Student: The target is a bacterial polyketide cyclase: MASIVREIIVDAPPESVWATVGDFAGGAQRIAPGVFVDCRVEEGDVRALMFADGKIVRERLIARDEQSRRIVWGWLGDEVTHDNTSMQVFAEGEGRSRLVWIHDTLPDELGAWLAAAMDHLVPVFQQTLATEAKPT

The starting nanobody is: EVQLVESGGGLVQPGGSLRLSCAASGFTISDYEMSWVRQAPGKGLEWIGRIDKDGKKYYNPSLQSLVTISRDNSKNTLYLQMNSLRAEDTATYYCARSLDDFGFLQYWGQGTTVTVSS

In silico complex, binder last:
């Protein structure tokens, strides 16, 4: 199983970061507005996220816990036999947060692809969450 | 240096047609997936369509009856034909090149503006 971890220090308080990260229906477009251009909720707790090039990924919500500020979903691609993706928000002190983002995915061959995609998104998440969803 | 330059925008009346061009330099367009994306004033980005390396075309279902993507590999140029234009089609139109297979768009043109107004 490919297991990929990224920790992102965000210059925003945990409750602010969680308000975006924990919003399964609307959070993805807010966290990465130049990357995801549409998000629609479908039956079965599924979201369909559209990338700017029109490719769509579907993800099913597995768990959301307000107290621990943890959200978990699974990627539902034909290329995937198993995926468990989580984001969890911790206080880092001084009005900052630590966002822990984990993919546990099969088959193992997807690991390099996922790591590269996550690395592309890390600076996007860091910048956007720090500015707290731009007004326009 | 990779560069994309859109052209062919302007003022057009409702019901009209327009063809946009995207001249690419610094790479061969047939080696990459290429997309058209638009942004209406005060709105988010909207994907229009893409053409893959094999020439297969994919369109946003809400737009597919109104638009056609083509490319001319000898001119290294991507095209967007738009028909039956309406006021809601007023936007800045961008062409962009995909970053590998991730769905991210790596390089963007400056955009060309289309205004649909009587």
């Amino acid at each position: 199983m490919a297991s990929i971890v990224r920790e992102i220090i965000v210059d925003a308080p945990p409750e602010s970061v969680w308000a975006t990260v924990g919003d399964f229906a609307g959070g993805a477009q807010r966290i990465a507005p130049g990357v995801f251009v549409d998000c629609r909720v479908e039956e079965g707790d599924v979201r369909a996220l559209m990338f700017a090039d029109g490719k769509i990924v579907r993800e099913r919500l597995i768990a959301r816990d307000e107290q621990s500020r943890r959200i978990v979903w699974g990627w539902l691609g034909d290329e995937v036999t198993h995926d468990n993706t989580s984001m969890q928000v911790f206080a880092e002190g001084e009005g900052r947060s630590r966002l822990v983002w984990i993919h546990d995915t099969l088959p193992d061959e997807l690991g390099a692809w996922l790591a590269a995609a996550m690395d592309h998104l890390v600076p996007v998440f860091q910048q956007t969450l720090a500015t707290e969803a731009k007004p326009t | 240096e990779v560069q994309l330059v859109e052209s062919g925008g302007g003022l057009v009346q409702p019901g009209g047609s327009l063809r946009l061009s995207c001249a690419a330099s610094g790479f061969t367009i047939s080696d990459y997936e290429m997309s058209w994306v638009r942004q209406a004033p005060g709105k988010g980005l909207e994907w229009i369509g893409r053409i893959d390396k094999d020439g297969k075309k994919y369109y946003n279902p809400s737009l597919q009856s109104l638009v056609t993507i083509s490319r001319d590999n000898s001119k290294n140029t991507l095209y967007l034909q738009m028909n039956s234009l309406r006021a809601e089609d007023t936007a800045t139109y961008y062409c962009a090149r995909s970053l590998d297979d991730f769905g991210f768009l790596q390089y963007w043109g400056q955009g060309t503006t289309v205004t649909v107004s009587s």

Tutor: All structures and binding outcomes here are computed, and none has been checked by experiment.

Student: Numbering sequentially along each chain, what does the binder variant Asp52Glu + Asp101Gly + Phe102Thr + Phe104Ile do?

Tutor: It is predicted to strengthen binding and becomes the template, the design that later changes build on. In the binder's CDR3 loop, Thr102 keeps target Trp113 but releases Ala116 and Ala117. Ile104 keeps target Phe51, Ala117, His120 and Leu121, losing Val35. Binder Ser35 and Arg50 gain packing against target Asp53, while binder Trp47 leaves target Met50. Smaller loop side chains may let the binder settle closer, though no single change can be credited.

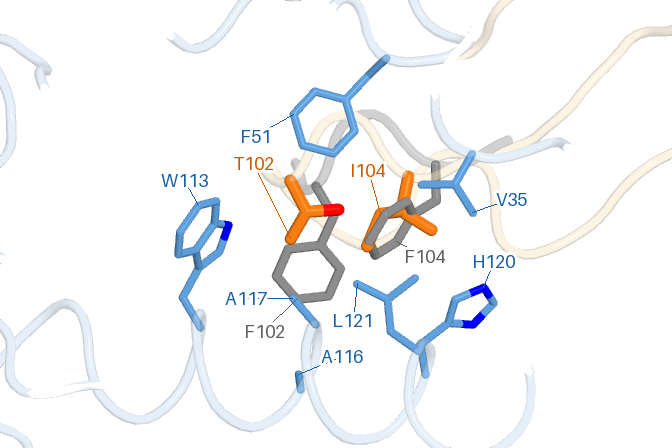
Phe104Ile and Phe102Thr near target Phe51, Trp113 and His120, with old side chains gray, new ones orange and target residues blue. Here and below, any dashes link polar atoms that lie close in one sampled model; a bond that most other predictions lack is treated as absent in the text.

Student: What about Arg50Asn + Gly101Leu + Gly103Val + Ile104Tyr?

Tutor: Computed binding drops sharply, with no reliable placement on the target. In the template, Arg50 hydrogen-bonds to the backbone of target Asp53. Asparagine may be too short to reach it, and three bulkier residues may crowd the loop.

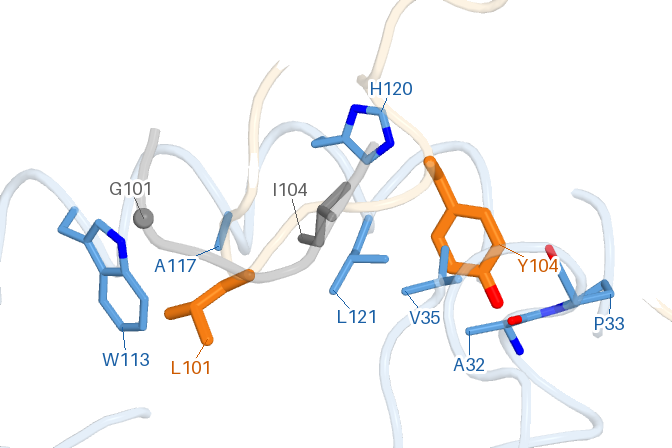
Ile104Tyr and Gly101Leu overlaid on the template's pose, near target Val35, Trp113 and His120.

Student: And Ser35Asp + Asp100Tyr?

Tutor: This is predicted to weaken binding greatly, leaving no dependable complex. Ser35 lies against target Asp53, so an aspartate there could bring two negative charges together. Tyr100 might also disturb the backbone hydrogen bond to target Trp113.

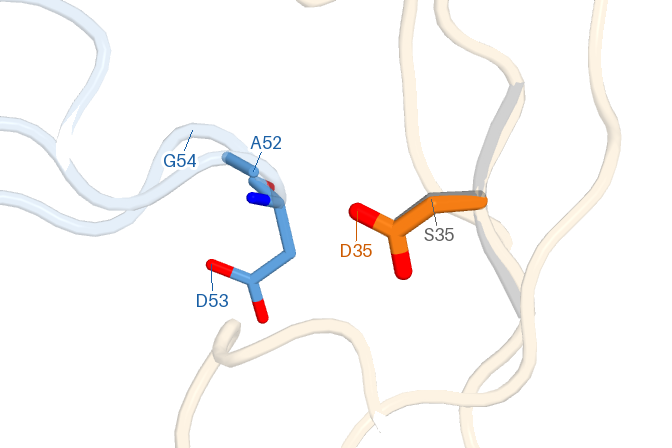
Ser35Asp placed on the template's pose beside target Ala52, Asp53 and Gly54.

Student: How does Ile104His + Leu105His fare?

Tutor: Computed binding falls steeply, and the placement becomes uncertain. Ile104 covers a largely nonpolar target patch, and Leu105 rests on target Ala52 and Asp53. Polar rings probably replace that hydrocarbon packing poorly.

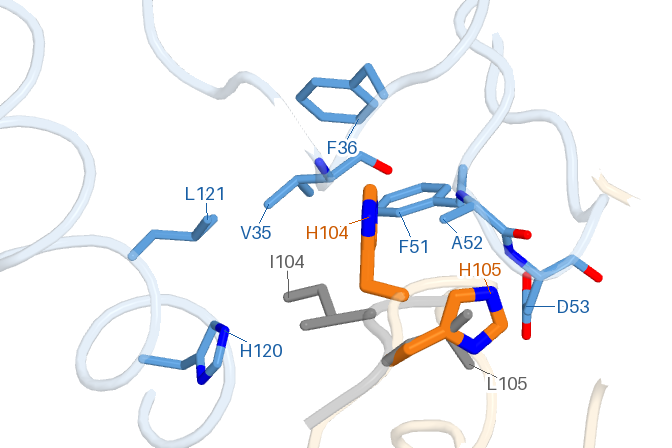
Ile104His and Leu105His on the template's pose, near target Phe51, Ala52 and Leu121.

Student: What happens with Ser98Gly + Leu99Phe?

Tutor: Computed binding goes up, and this becomes the template. Gly98 gives up a faint contact with target Asp53, while residue 99 shifts from target His120 to Ala116. A flat ring may sit well over that small helix residue, perhaps helped by glycine's flexibility.

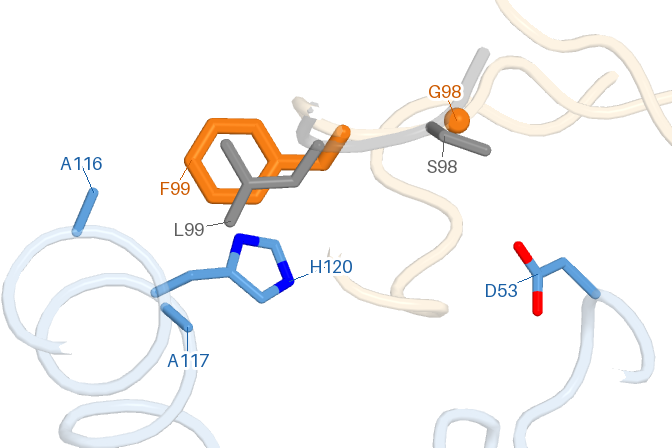
Leu99Phe and Ser98Gly with target Asp53, Ala116 and His120.

Student: And Ser35Gly + Leu105Asp?

Tutor: Predicted binding is far weaker, with no credible pose. Both original residues touch target Asp53. Glycine would remove some of that packing, and Asp105 would put a like charge nearby.

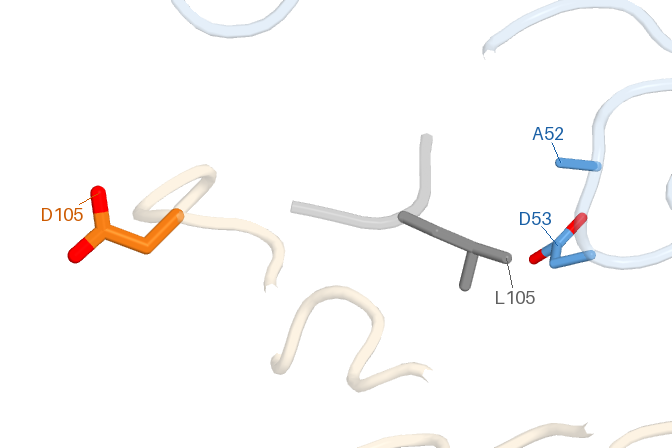
Leu105Asp overlaid on the template's pose beside target Ala52 and Asp53.

Student: What about Ser35Arg + Gly101Arg?

Tutor: Computed binding goes far down, and the binder finds no settled position. Arginine could complement target Asp53 but may not fit in serine's space. Arg101 might also be repelled by target Lys55.

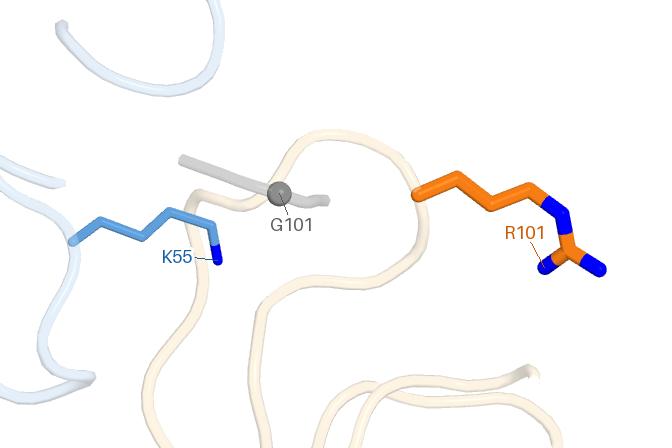
Gly101Arg on the template's pose near target Lys55.

Student: How about Glu33Asp + Ser35Glu + Phe99Leu + Thr102Ile?

Tutor: It is predicted to weaken binding severely, without a trustworthy pose. Shortening Glu33 may strain its salt bridge to target Lys55, while Glu35 would bring negative charge toward target Asp53. The other changes alter residues facing the target helix.

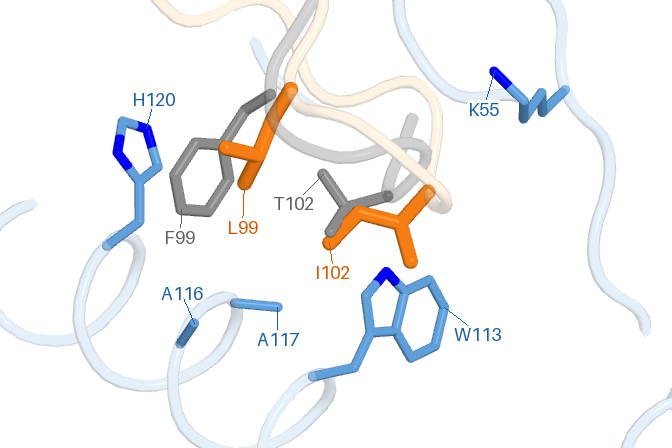
Thr102Ile and Phe99Leu on the template's pose, near target Trp113, Ala116 and His120.

Student: What does Ser35His + Arg50Tyr + Asp100Leu + Leu105Trp do?

Tutor: Computed binding plunges, and no convincing complex emerges. Binder Ser35, Arg50 and Leu105 all press against target Asp53, so three rings there may overcrowd that target loop and cost the hydrogen bond from Arg50. Any effect of Leu100, near target Trp113, cannot be separated out.

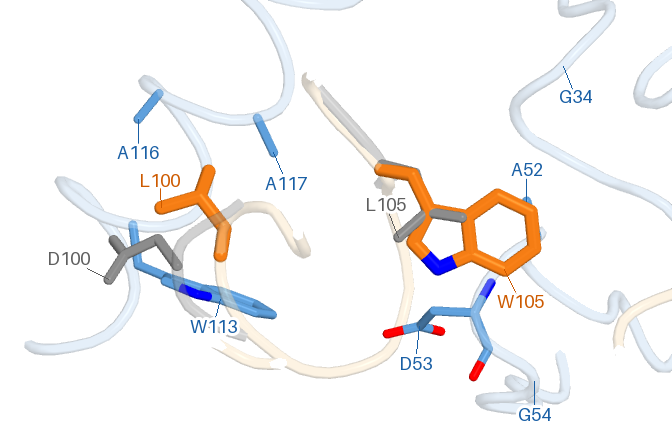
Leu105Trp and Asp100Leu on the template's pose, near target Ala52, Asp53 and Trp113.

Student: And just Phe99Leu + Thr102Ile?

Tutor: Computed binding goes down. Leu99 returns from target Ala116 to His120, and Ile102 touches target Trp113 and Ala117 just as threonine now does. The pose survives, suggesting that Glu33Asp + Ser35Glu causes the extra damage when added to this pair.

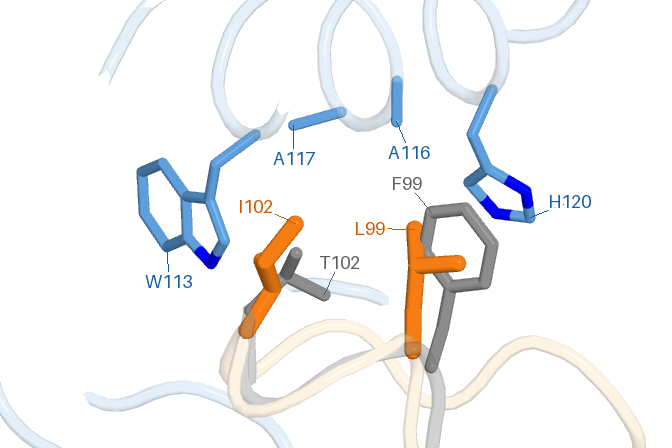
Thr102Ile and Phe99Leu with target Trp113, Ala116, Ala117 and His120.

Student: How does Asp54Ser + Gly101Asp fare?

Tutor: Computed binding is about the same, so the template stays. Binder residue 54 has no lasting contact either way. Asp101 gains a backbone hydrogen bond with target Lys55, but binder Thr102 loses target Ala117, and the two effects may cancel.

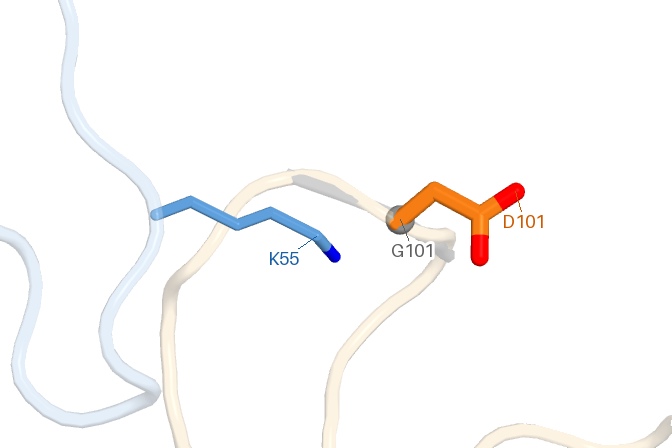
Gly101Asp beside target Lys55.

Student: What about Gly103Phe + Ile104Gly + Leu105Arg?

Tutor: This is predicted to weaken binding drastically, leaving the placement unresolved. Gly103 lies close to target residues 51 to 53 and Lys55, where a ring may lack room. Gly104 would leave the nonpolar target patch uncovered, and Arg105 may fit poorly despite its charge complementing target Asp53.

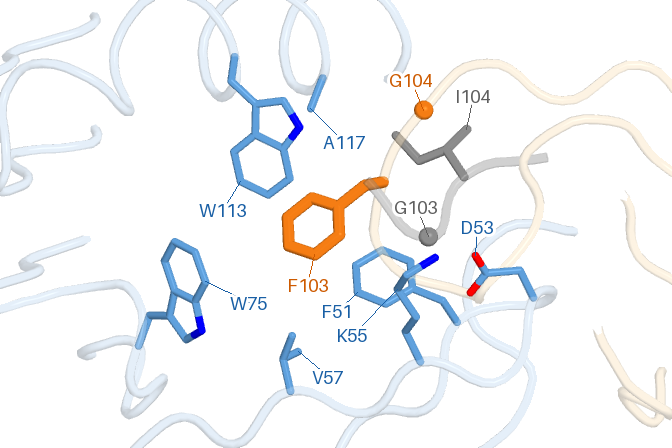
Gly103Phe and Ile104Gly on the template's pose, near target Phe51, Lys55 and Ala117.

Student: And Lys57Thr + Asp100Leu + Gln106Asp?

Tutor: It is predicted to strengthen binding and becomes the template. Leu100 keeps the backbone hydrogen bond to target Trp113 but no longer packs against it. Asp106 only grazes target His120, where glutamine rests more fully, and binder Leu45 leaves target Gly34. Binder residue 57 has no stable contact before or after. These contacts do not explain the gain.

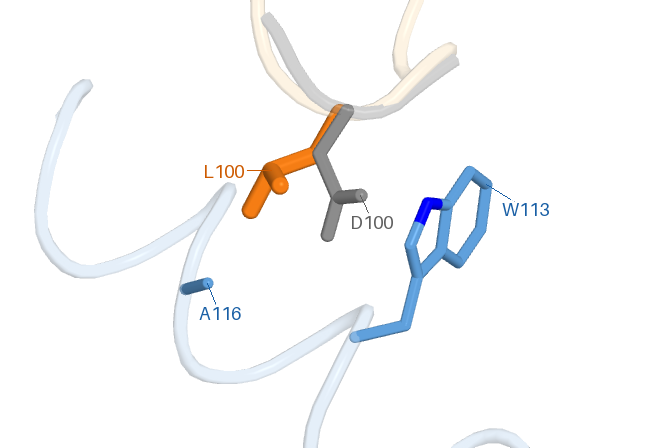
Asp100Leu beside target Trp113 and Ala116.

Student: What happens with Ile104Phe + Asp106Gln?

Tutor: Computed binding goes down. Ile104 now touches target Ala117, His120 and Leu121, and phenylalanine adds Val35 and Phe51. Gln106 regains its packing against target His120, but binder Thr102 loses target Ala117. The larger ring may nudge the loop off the helix, so more contacts need not mean a better fit.

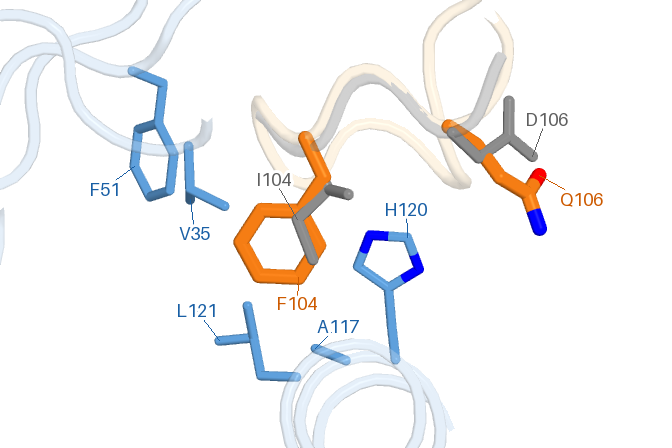
Ile104Phe and Asp106Gln with target Val35, Phe51 and His120.

Student: How about Gly101Leu + Thr102Ala?

Tutor: Computed binding falls a long way. Ala102 keeps target Trp113 but loses Ala117, while Leu101 merely brushes target Lys55. Binder Leu100 gains packing against target Trp113, apparently without compensating. Alanine may be too short to span both helix residues, or the loop may lose useful flexibility at 101.

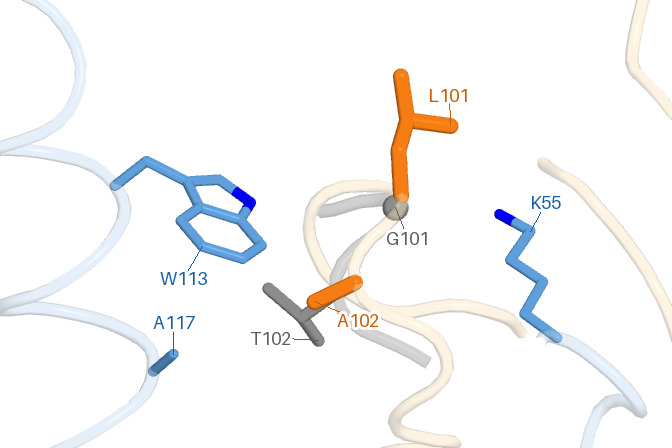
Thr102Ala and Gly101Leu with target Lys55, Trp113 and Ala117.

Student: And Ile104Phe + Asp106Lys?

Tutor: This is predicted to weaken binding greatly. Phe104 again adds target Val35 and Phe51, but binder Phe99 loses target Ala116 and binder Thr102 loses target Ala117. Lys106 only skims target His120. The earlier Ile104Phe + Asp106Gln variant differs only at 106 and suffers less, so lysine seems less suitable there than glutamine, perhaps because of its positive charge.

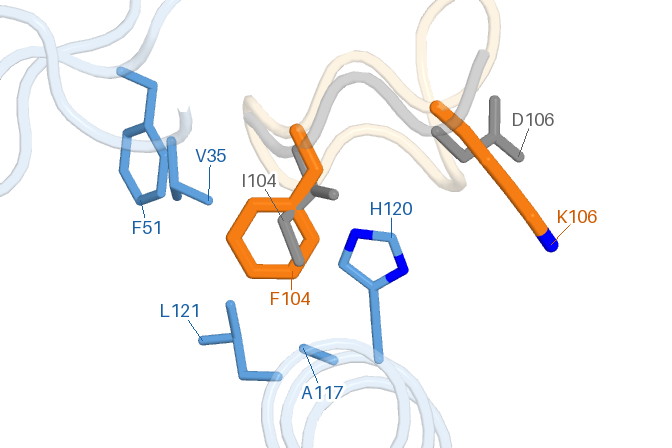
Ile104Phe and Asp106Lys with target Phe51, Ala117 and His120.

Student: What does Phe99Leu + Gly101Asp + Thr102Phe do?

Tutor: Computed binding drops heavily. Leu99 trades target Ala116 for His120, Phe102 spreads onto target Ala116, and Asp101 forms a backbone hydrogen bond with target Lys55. Since Gly101Asp is tolerated alongside Asp54Ser, the likelier cause is moving the ring from 99 to 102, where its bulk may hold the loop away.

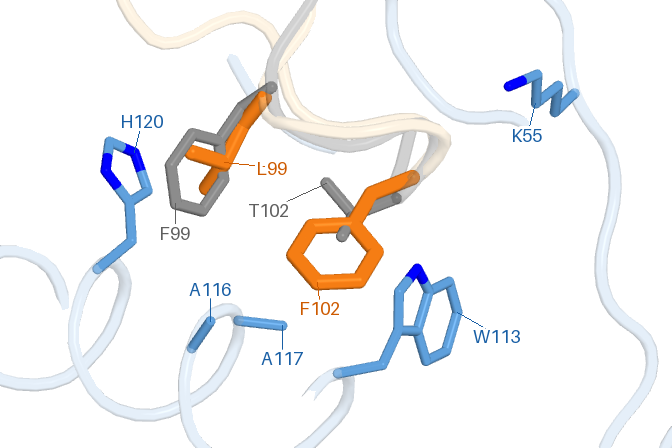
Thr102Phe and Phe99Leu with target Trp113, Ala116 and His120.

Student: How does Ser35Tyr + Ile104Pro fare?

Tutor: It is predicted to weaken binding severely, with no clear binding position. Tyrosine probably crowds target Asp53, and proline may bend the loop and spoil its packing against target Ala117, His120 and Leu121.

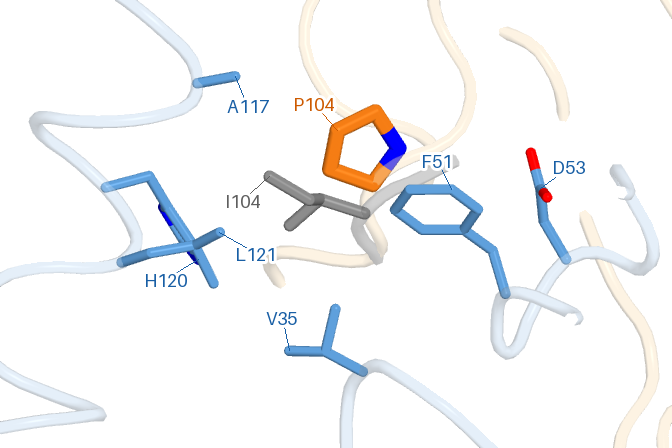
Ile104Pro on the template's pose, near target Ala117, His120 and Leu121.

Student: Which design comes out best overall?

Tutor: The current template, carrying Asp52Glu + Lys57Thr + Ser98Gly + Leu99Phe + Asp100Leu + Asp101Gly + Phe102Thr + Phe104Ile + Gln106Asp. Its predicted binding is far stronger than the starting nanobody's, and its interface is modelled with confidence. Its sequence is: EVQLVESGGGLVQPGGSLRLSCAASGFTISDYEMSWVRQAPGKGLEWIGRIEKDGKTYYNPSLQSLVTISRDNSKNTLYLQMNSLRAEDTATYYCARGFLGTGILDYWGQGTTVTVSS

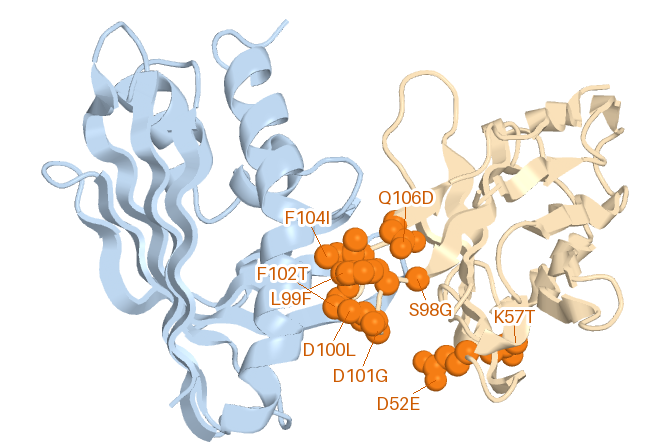
The whole final complex, with the target pale blue, the binder pale orange and side chains that differ from the start as orange spheres.

Student: So what does this target want from a binder?

Tutor: The predictions favor a close fit at two places. Around target residues 52 to 55, binder Trp47 and Arg50 hydrogen-bond to the backbone of target Asp53, and acidic binder Glu33 pairs with target Lys55. The binder's small Ser35 and nonpolar Leu105 and Trp108 complete the packing, with Leu45 on target Val37 nearby.

Along the target helix, they favor binder residues of matched size: an aromatic ring at 99 over target Ala116, threonine at 102 against target Trp113 and Ala117, and isoleucine at 104 against target Ala117, His120 and Leu121. Binder residue 100 adds a backbone hydrogen bond to target Trp113.

They disfavor bulk or negative charge beside target Asp53, polar or charged residues at binder 104 and 105, phenylalanine at 102 or 104, enlarging Gly103, and lysine at 106. Because the changes come in groups, most of these preferences are inferences from combinations.